Designing a helical minibinder against an archaeal UPF0235 protein

How can a pair of helices grip a surface of strands and loops where greasy, polar and charged side chains lie close together? Covering a hydrophobic patch can pay well, but polar groups stripped of water need new partners. That is the problem posed by UPF0235 protein BAJATHORv1_20067, from the Asgard group.

Target sequence: MTEEAAWDSESGTFLRVVVKPKSRERELIADIEQSWVVINLKSAARGGKANTELVKRVSKLFGLSTSEVLLVKGQRSREKIIQIYGLTAKEVMITLKASHKQ

Starting binder, 79 residues: QSILDELFDILYEVFMAQLNATDYILKNNPGLSEEERQQVRQSFREFSDKVSIVNNALMELMDIEDELMGDESLAKFFQ

A model of the two together, with the target as the first chain:
Amino acid sequence: MTEEAAWDSESGTFLRVVVKPKSRERELIADIEQSWVVINLKSAARGGKANTELVKRVSKLFGLSTSEVLLVKGQRSREKIIQIYGLTAKEVMITLKASHKQ
Amino acid sequence: QSILDELFDILYEVFMAQLNATDYILKNNPGLSEEERQQVRQSFREFSDKVSIVNNALMELMDIEDELMGDESLAKFFQ
Repeated sequence: MTEEAAWDSESGTFLRVVVKPKSRERELIADIEQSWVVINLKSAARGGKANTELVKRVSKLFGLSTSEVLLVKGQRSREKIIQIYGLTAKEVMITLKASHKQ
Repeated sequence: QSILDELFDILYEVFMAQLNATDYILKNNPGLSEEERQQVRQSFREFSDKVSIVNNALMELMDIEDELMGDESLAKFFQ
């Protein structure tokens, strides 16, 4: 069974992220891999600044409030899982691909 | 492993346990009405909102921990 970076459960939608820290790239989406999305952040990889930046920029990308994006795993890791309310995994992947333009 | 790391791990485990239980109920009860299904999903959303509050508090503590460790004199005092 092949999974994409985003997936649905009956209770919600999730996205697997790998962070590229201290990035000079202005685009949020660095790459879309088979099972995760690579995201450029200006902050260092660890700590609250990176997590705050991630939640803010992801919620903005999807047109959601920050209360609709929850970092559920990886608060001190470059590999993170976030929960996204209000979108299906398909809608998440469409938006990621449109943002990445590749 | 720090106490904050353990608390984040426990929070994730509790979140996943409730997620899996909710998914099981929705998947294995085809006789539930749509209203009943929405009530189950709303219950999980309320739980998830509480997880978010705790998660935000833990992240604030993480920022405080980082600040204290950046002050060498304070870090030495807390050893």

All structures and binding outcomes here come from computation, and none has been measured. Each variant is built from and compared with the baseline, the best design so far. Residues belong to the binder unless labelled as the target's.

1. Q: What follows from F15I and L19F in helix 1, with R41Q in helix 2?

A: The variant is predicted to bind worse. I15 keeps F15's contacts with target F14 and V72 but misses target Q83. F19 stays against target F14 and trades target S11 for S9. Neutral Q41 loses the salt bridge to target E10, though R37 forms one. D23 also loses backbone hydrogen bonds to that loop, so several losses may contribute.

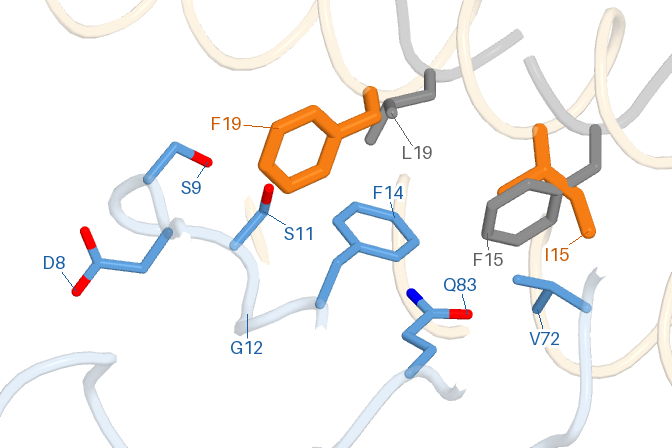
L19F and F15I near target S9, S11, F14, V72 and Q83, with old side chains gray, new ones orange and target residues blue. Dashes in these pictures mark polar contacts in a single prediction; some don't hold up in repeat predictions, and the text doesn't count them.

2. Q: How does the binder fare with F15L in helix 1 and S52I and E65D in helix 2?

A: Predicted affinity is far lower. Of the ring's partners, L15 keeps only target V72, and S48 loses its hydrogen bond to target Q83. I52 gains contact with target L70, while D65 preserves the salt bridge to target R76. Losing the broad aromatic face is a plausible cause.

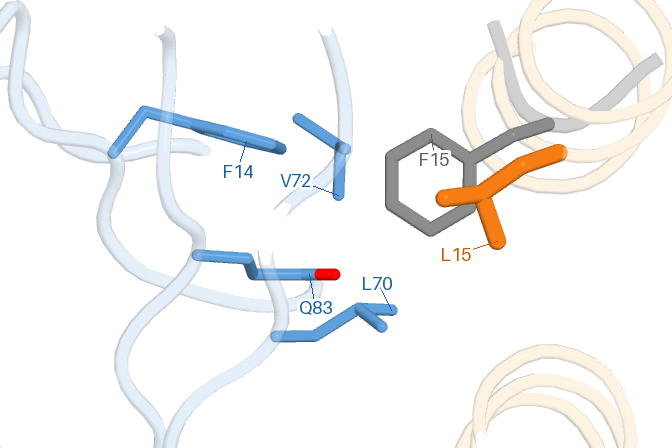
F15L beside target F14, L70, V72 and Q83.

3. Q: What do R45G and S48L do in helix 2?

A: They are predicted to weaken binding. R45 rests against target Y85, which glycine hardly reaches. L48 touches that ring but cannot make serine's hydrogen bonds to target Q83 and Y85. Glycine may also destabilize the helix.

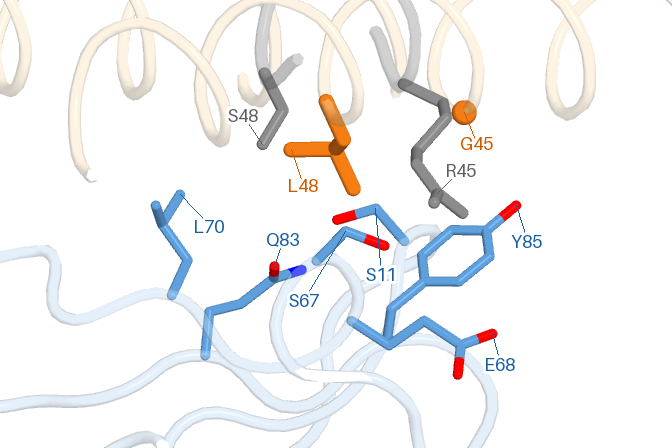
S48L and R45G near target L70, Q83 and Y85.

4. Q: Suppose helix 1 takes Y12Q, D23V and L26N?

A: Predicted binding is far worse, with no reliable placement on the target. In the baseline, Y12 covers target V72 and K73, D23 hydrogen-bonds to the target's S9–S11 segment, and L26 touches target E10. All three change character, so blame cannot be divided.

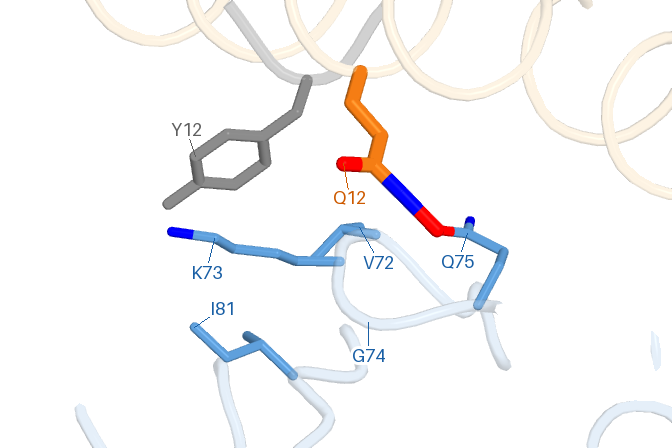
Y12Q with target V72, K73, Q75 and I81.

5. Q: What about F8M in helix 1 with S48A in helix 2?

A: Predicted affinity drops. Flexible M8 still meets target Q75, but without a flat ring. A48 gives up the hydrogen bonds to target Q83 and Y85, and F15 loses touch with target Q83. Either substitution could be responsible.

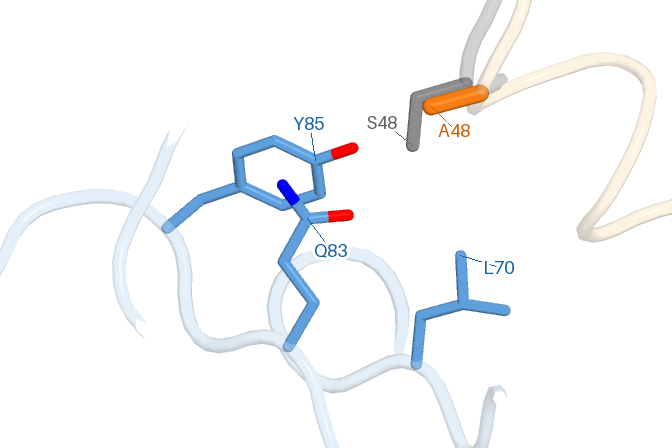
S48A facing target L70, Q83 and Y85.

6. Q: How do L4E and F8Y, early in helix 1, compare with the baseline?

A: The pair is predicted to bind worse. E4, like leucine, only grazes target R76. Y8 keeps contact with target Q75 and adds target R76, but E65 loses its salt bridge to that arginine. The new contacts may come at the expense of a better pairing.

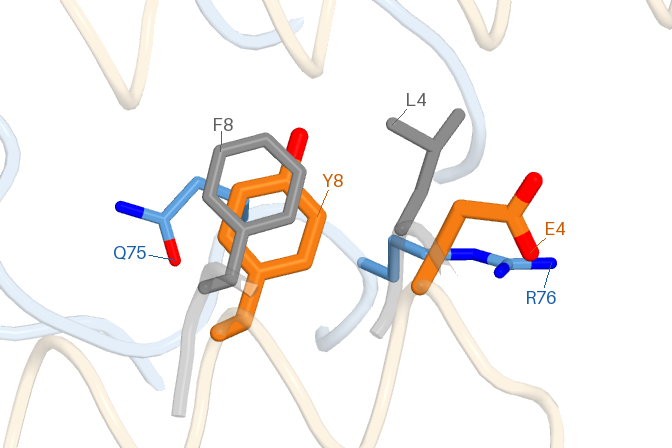
F8Y and L4E beside target Q75 and R76.

7. Q: What comes of F15I and D23M in helix 1, plus E65R in helix 2?

A: Predicted affinity falls sharply, and the binder's position becomes uncertain. The substitutions remove the ring near target V72, the carboxylate bonded to the target's S9–S11 segment, and an acidic partner of target R76. R65 could also repel that arginine.

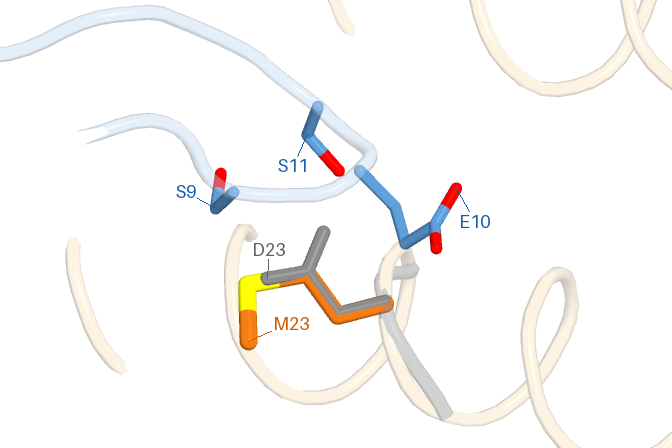
D23M near target S9, E10 and S11, with the variant overlaid on the earlier design's pose.

8. Q: What happens with L19V and K27R in helix 1 and S48A in helix 2?

A: The variant is predicted to bind better, and all three substitutions enter the baseline. Smaller V19 keeps target F14 but releases target S11. R27 forms a salt bridge with target E10, where lysine had no lasting contact. M16 now meets target F14 and F15 reaches target L70, perhaps reflecting a closer hydrophobic fit. The gain comes despite lost hydrogen bonds from residues 23, 41 and 48, so serine at 48 appears dispensable here.

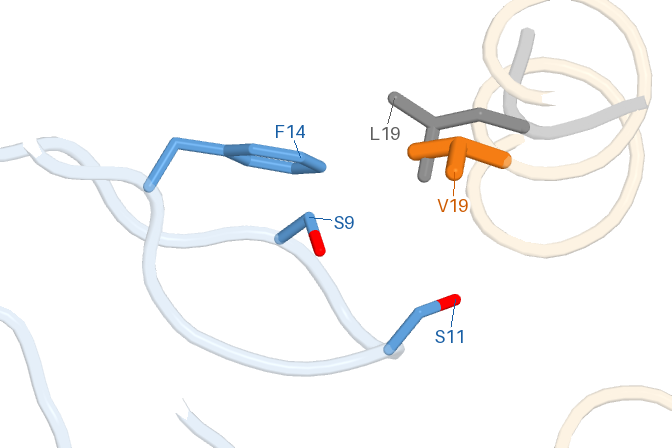
L19V with target S9, S11 and F14.

9. Q: What is the effect of M16V in helix 1 with F44N and N55H in helix 2?

A: Binding is predicted to be much weaker, and no dependable complex emerges. Baseline M16 touches target F14, F44 lies against target S11, and N55 hydrogen-bonds to target Q75 and the target L71 backbone. Smaller side chains may leave gaps, and histidine may not reproduce the amide's geometry.

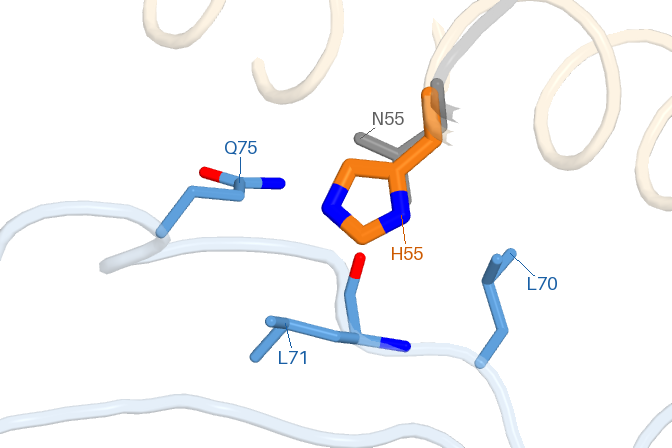
N55H near target L70, L71 and Q75, with the variant overlaid on the earlier design's pose.

10. Q: Where do R27Q in helix 1 and E67A in helix 2 leave the design?

A: Predicted affinity is about the same, and the baseline stays. Q27 still touches target E10 but loses the salt bridge, while position 67 has no lasting contact either way. That bridge therefore seems an unlikely sole explanation for variant 8.

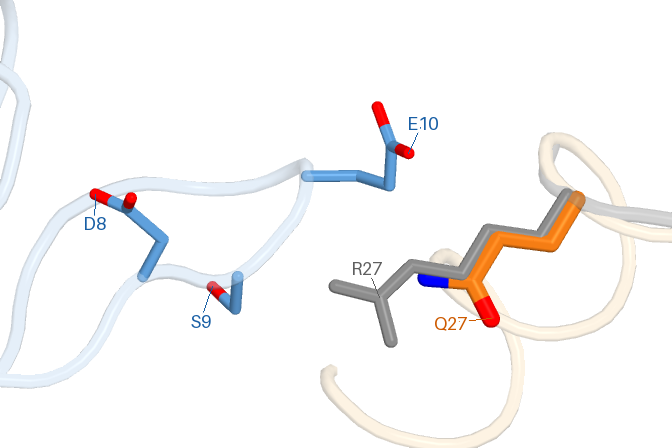
R27Q beside target D8, S9 and E10.

11. Q: How about D9E and D23A in helix 1, with N55L in helix 2?

A: This combination is predicted to bind far worse. Position 9 stays off the interface. A23 loses aspartate's hydrogen bond to the target E10 backbone, and R27 disengages too. L55 touches target L70 but cannot hydrogen-bond to target L71 or Q75. Hydrophobic contact seems a poor exchange for these polar anchors.

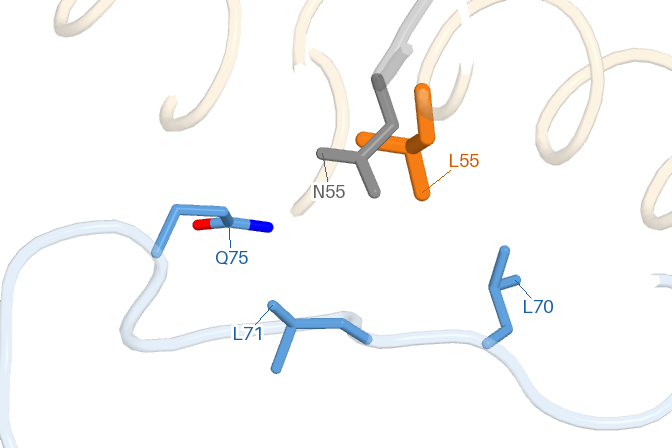
N55L with target L70, L71 and Q75.

12. Q: What results from V19A and D23E in helix 1 and S52A in helix 2?

A: Predicted affinity is much lower. A19 no longer reaches target F14. E23 keeps its charge and touches target S9 and E10, yet loses the backbone hydrogen bond, suggesting that length matters. R27's salt bridge also goes, while position 52 still just brushes target L70.

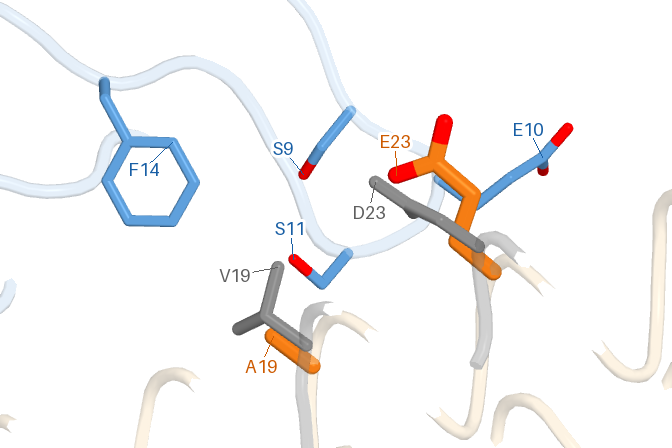
D23E and V19A near target S9, E10, S11 and F14.

13. Q: What do F44R and A48Q bring to helix 2?

A: The variant is predicted to bind worse. R44 replaces the ring's contact with target S11 by a hydrogen bond. Q48 bonds to target Q83 and touches target Y85. These gains do not explain the decline, though dehydrating polar groups may cost more than their bonds repay.

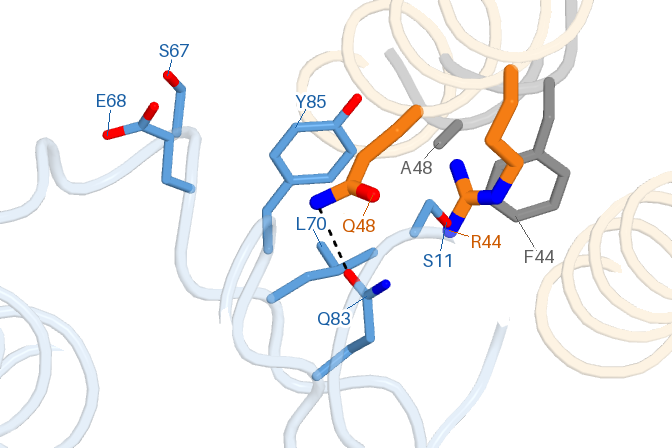
A48Q and F44R near target S11, Q83 and Y85.

14. Q: How does the design respond to F15Y in helix 1 and E67L in helix 2?

A: Predicted affinity is higher, and both substitutions join the baseline. Y15 gives up target F14 but retains target L70, V72 and Q83. Its hydroxyl can now hydrogen-bond to target Q83 and Y85, the partners S48 once had. R45 gains a salt bridge to target E68. Position 67 remains without steady contact, making tyrosine the likelier contributor.

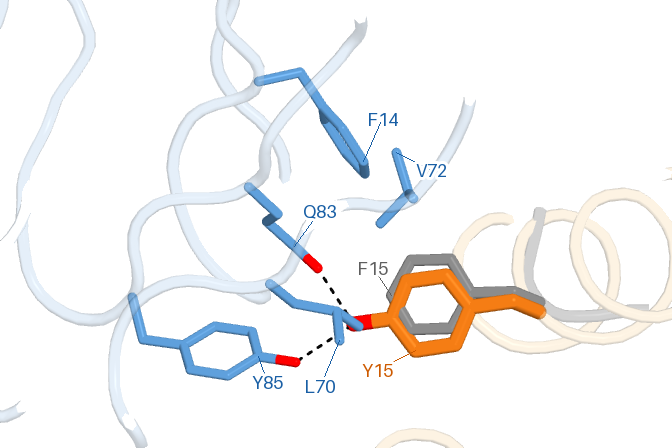
F15Y among target F14, L70, V72, Q83 and Y85.

15. Q: What follows from Y15F in helix 1, with S52A and L68N in helix 2?

A: Binding is predicted to be worse. F15 regains target F14 but loses the hydrogen bonds to target Q83 and Y85, and R45's salt bridge disappears. Position 52 remains marginal and 68 stays off the interface. This supports a role for the hydroxyl without isolating it.

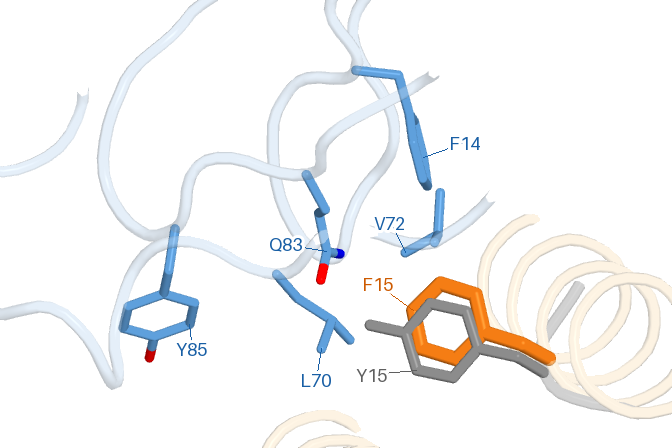
Y15F among target F14, L70, V72, Q83 and Y85.

16. Q: What happens when helix 1 takes D5E and Y12K?

A: Predicted affinity is far lower, and the model cannot place the binder with confidence. Baseline D5 pairs with target R76, and glutamate preserves that charge. Lysine removes the ring covering target V72 and K73 and may repel the latter, making it the stronger suspect.

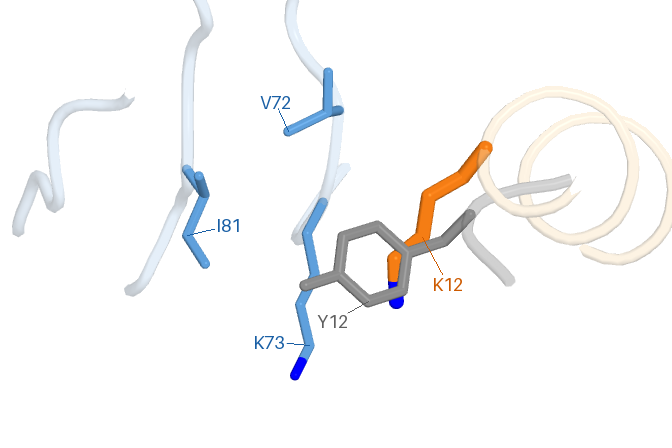
Y12K beside target V72, K73 and I81.

The best design is variant 14, carrying F15Y, L19V, K27R, S48A and E67L. It has a confidently modelled interface and is predicted to bind better than the start.

Final binder: QSILDELFDILYEVYMAQVNATDYILRNNPGLSEEERQQVRQSFREFADKVSIVNNALMELMDIEDLLMGDESLAKFFQ

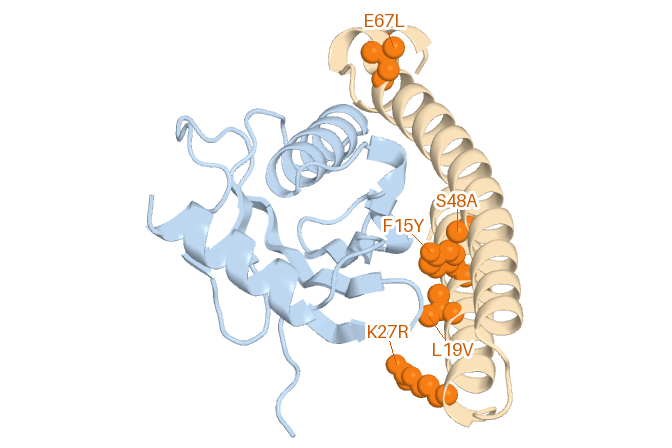
The final complex, with the target pale blue, the binder pale orange and side chains that differ from the start as orange spheres.

What does this target want? The predictions favor a hydrophobic center with precisely sized polar groups around it, although substitutions made in groups leave individual roles inferred. Tyrosine at 15 covers target L70 and V72 while bonding to target Q83 and Y85. Rings at 8, 12 and 44 suit target Q75, V72 and S11 respectively, and M16 and V19 meet target F14. Short polar D23 and N55 engage the target's backbone, R45 reaches target E68 and Y85, and acidic D5, E65 and D66 surround target R76. Position 27 accepts arginine or glutamine, and 48 can be small.

The predictions argue against removing those rings, shrinking 19 to alanine, replacing D23 or N55, and putting positive charge near target K73 or R76. Extra contacts alone are no assurance of higher predicted affinity.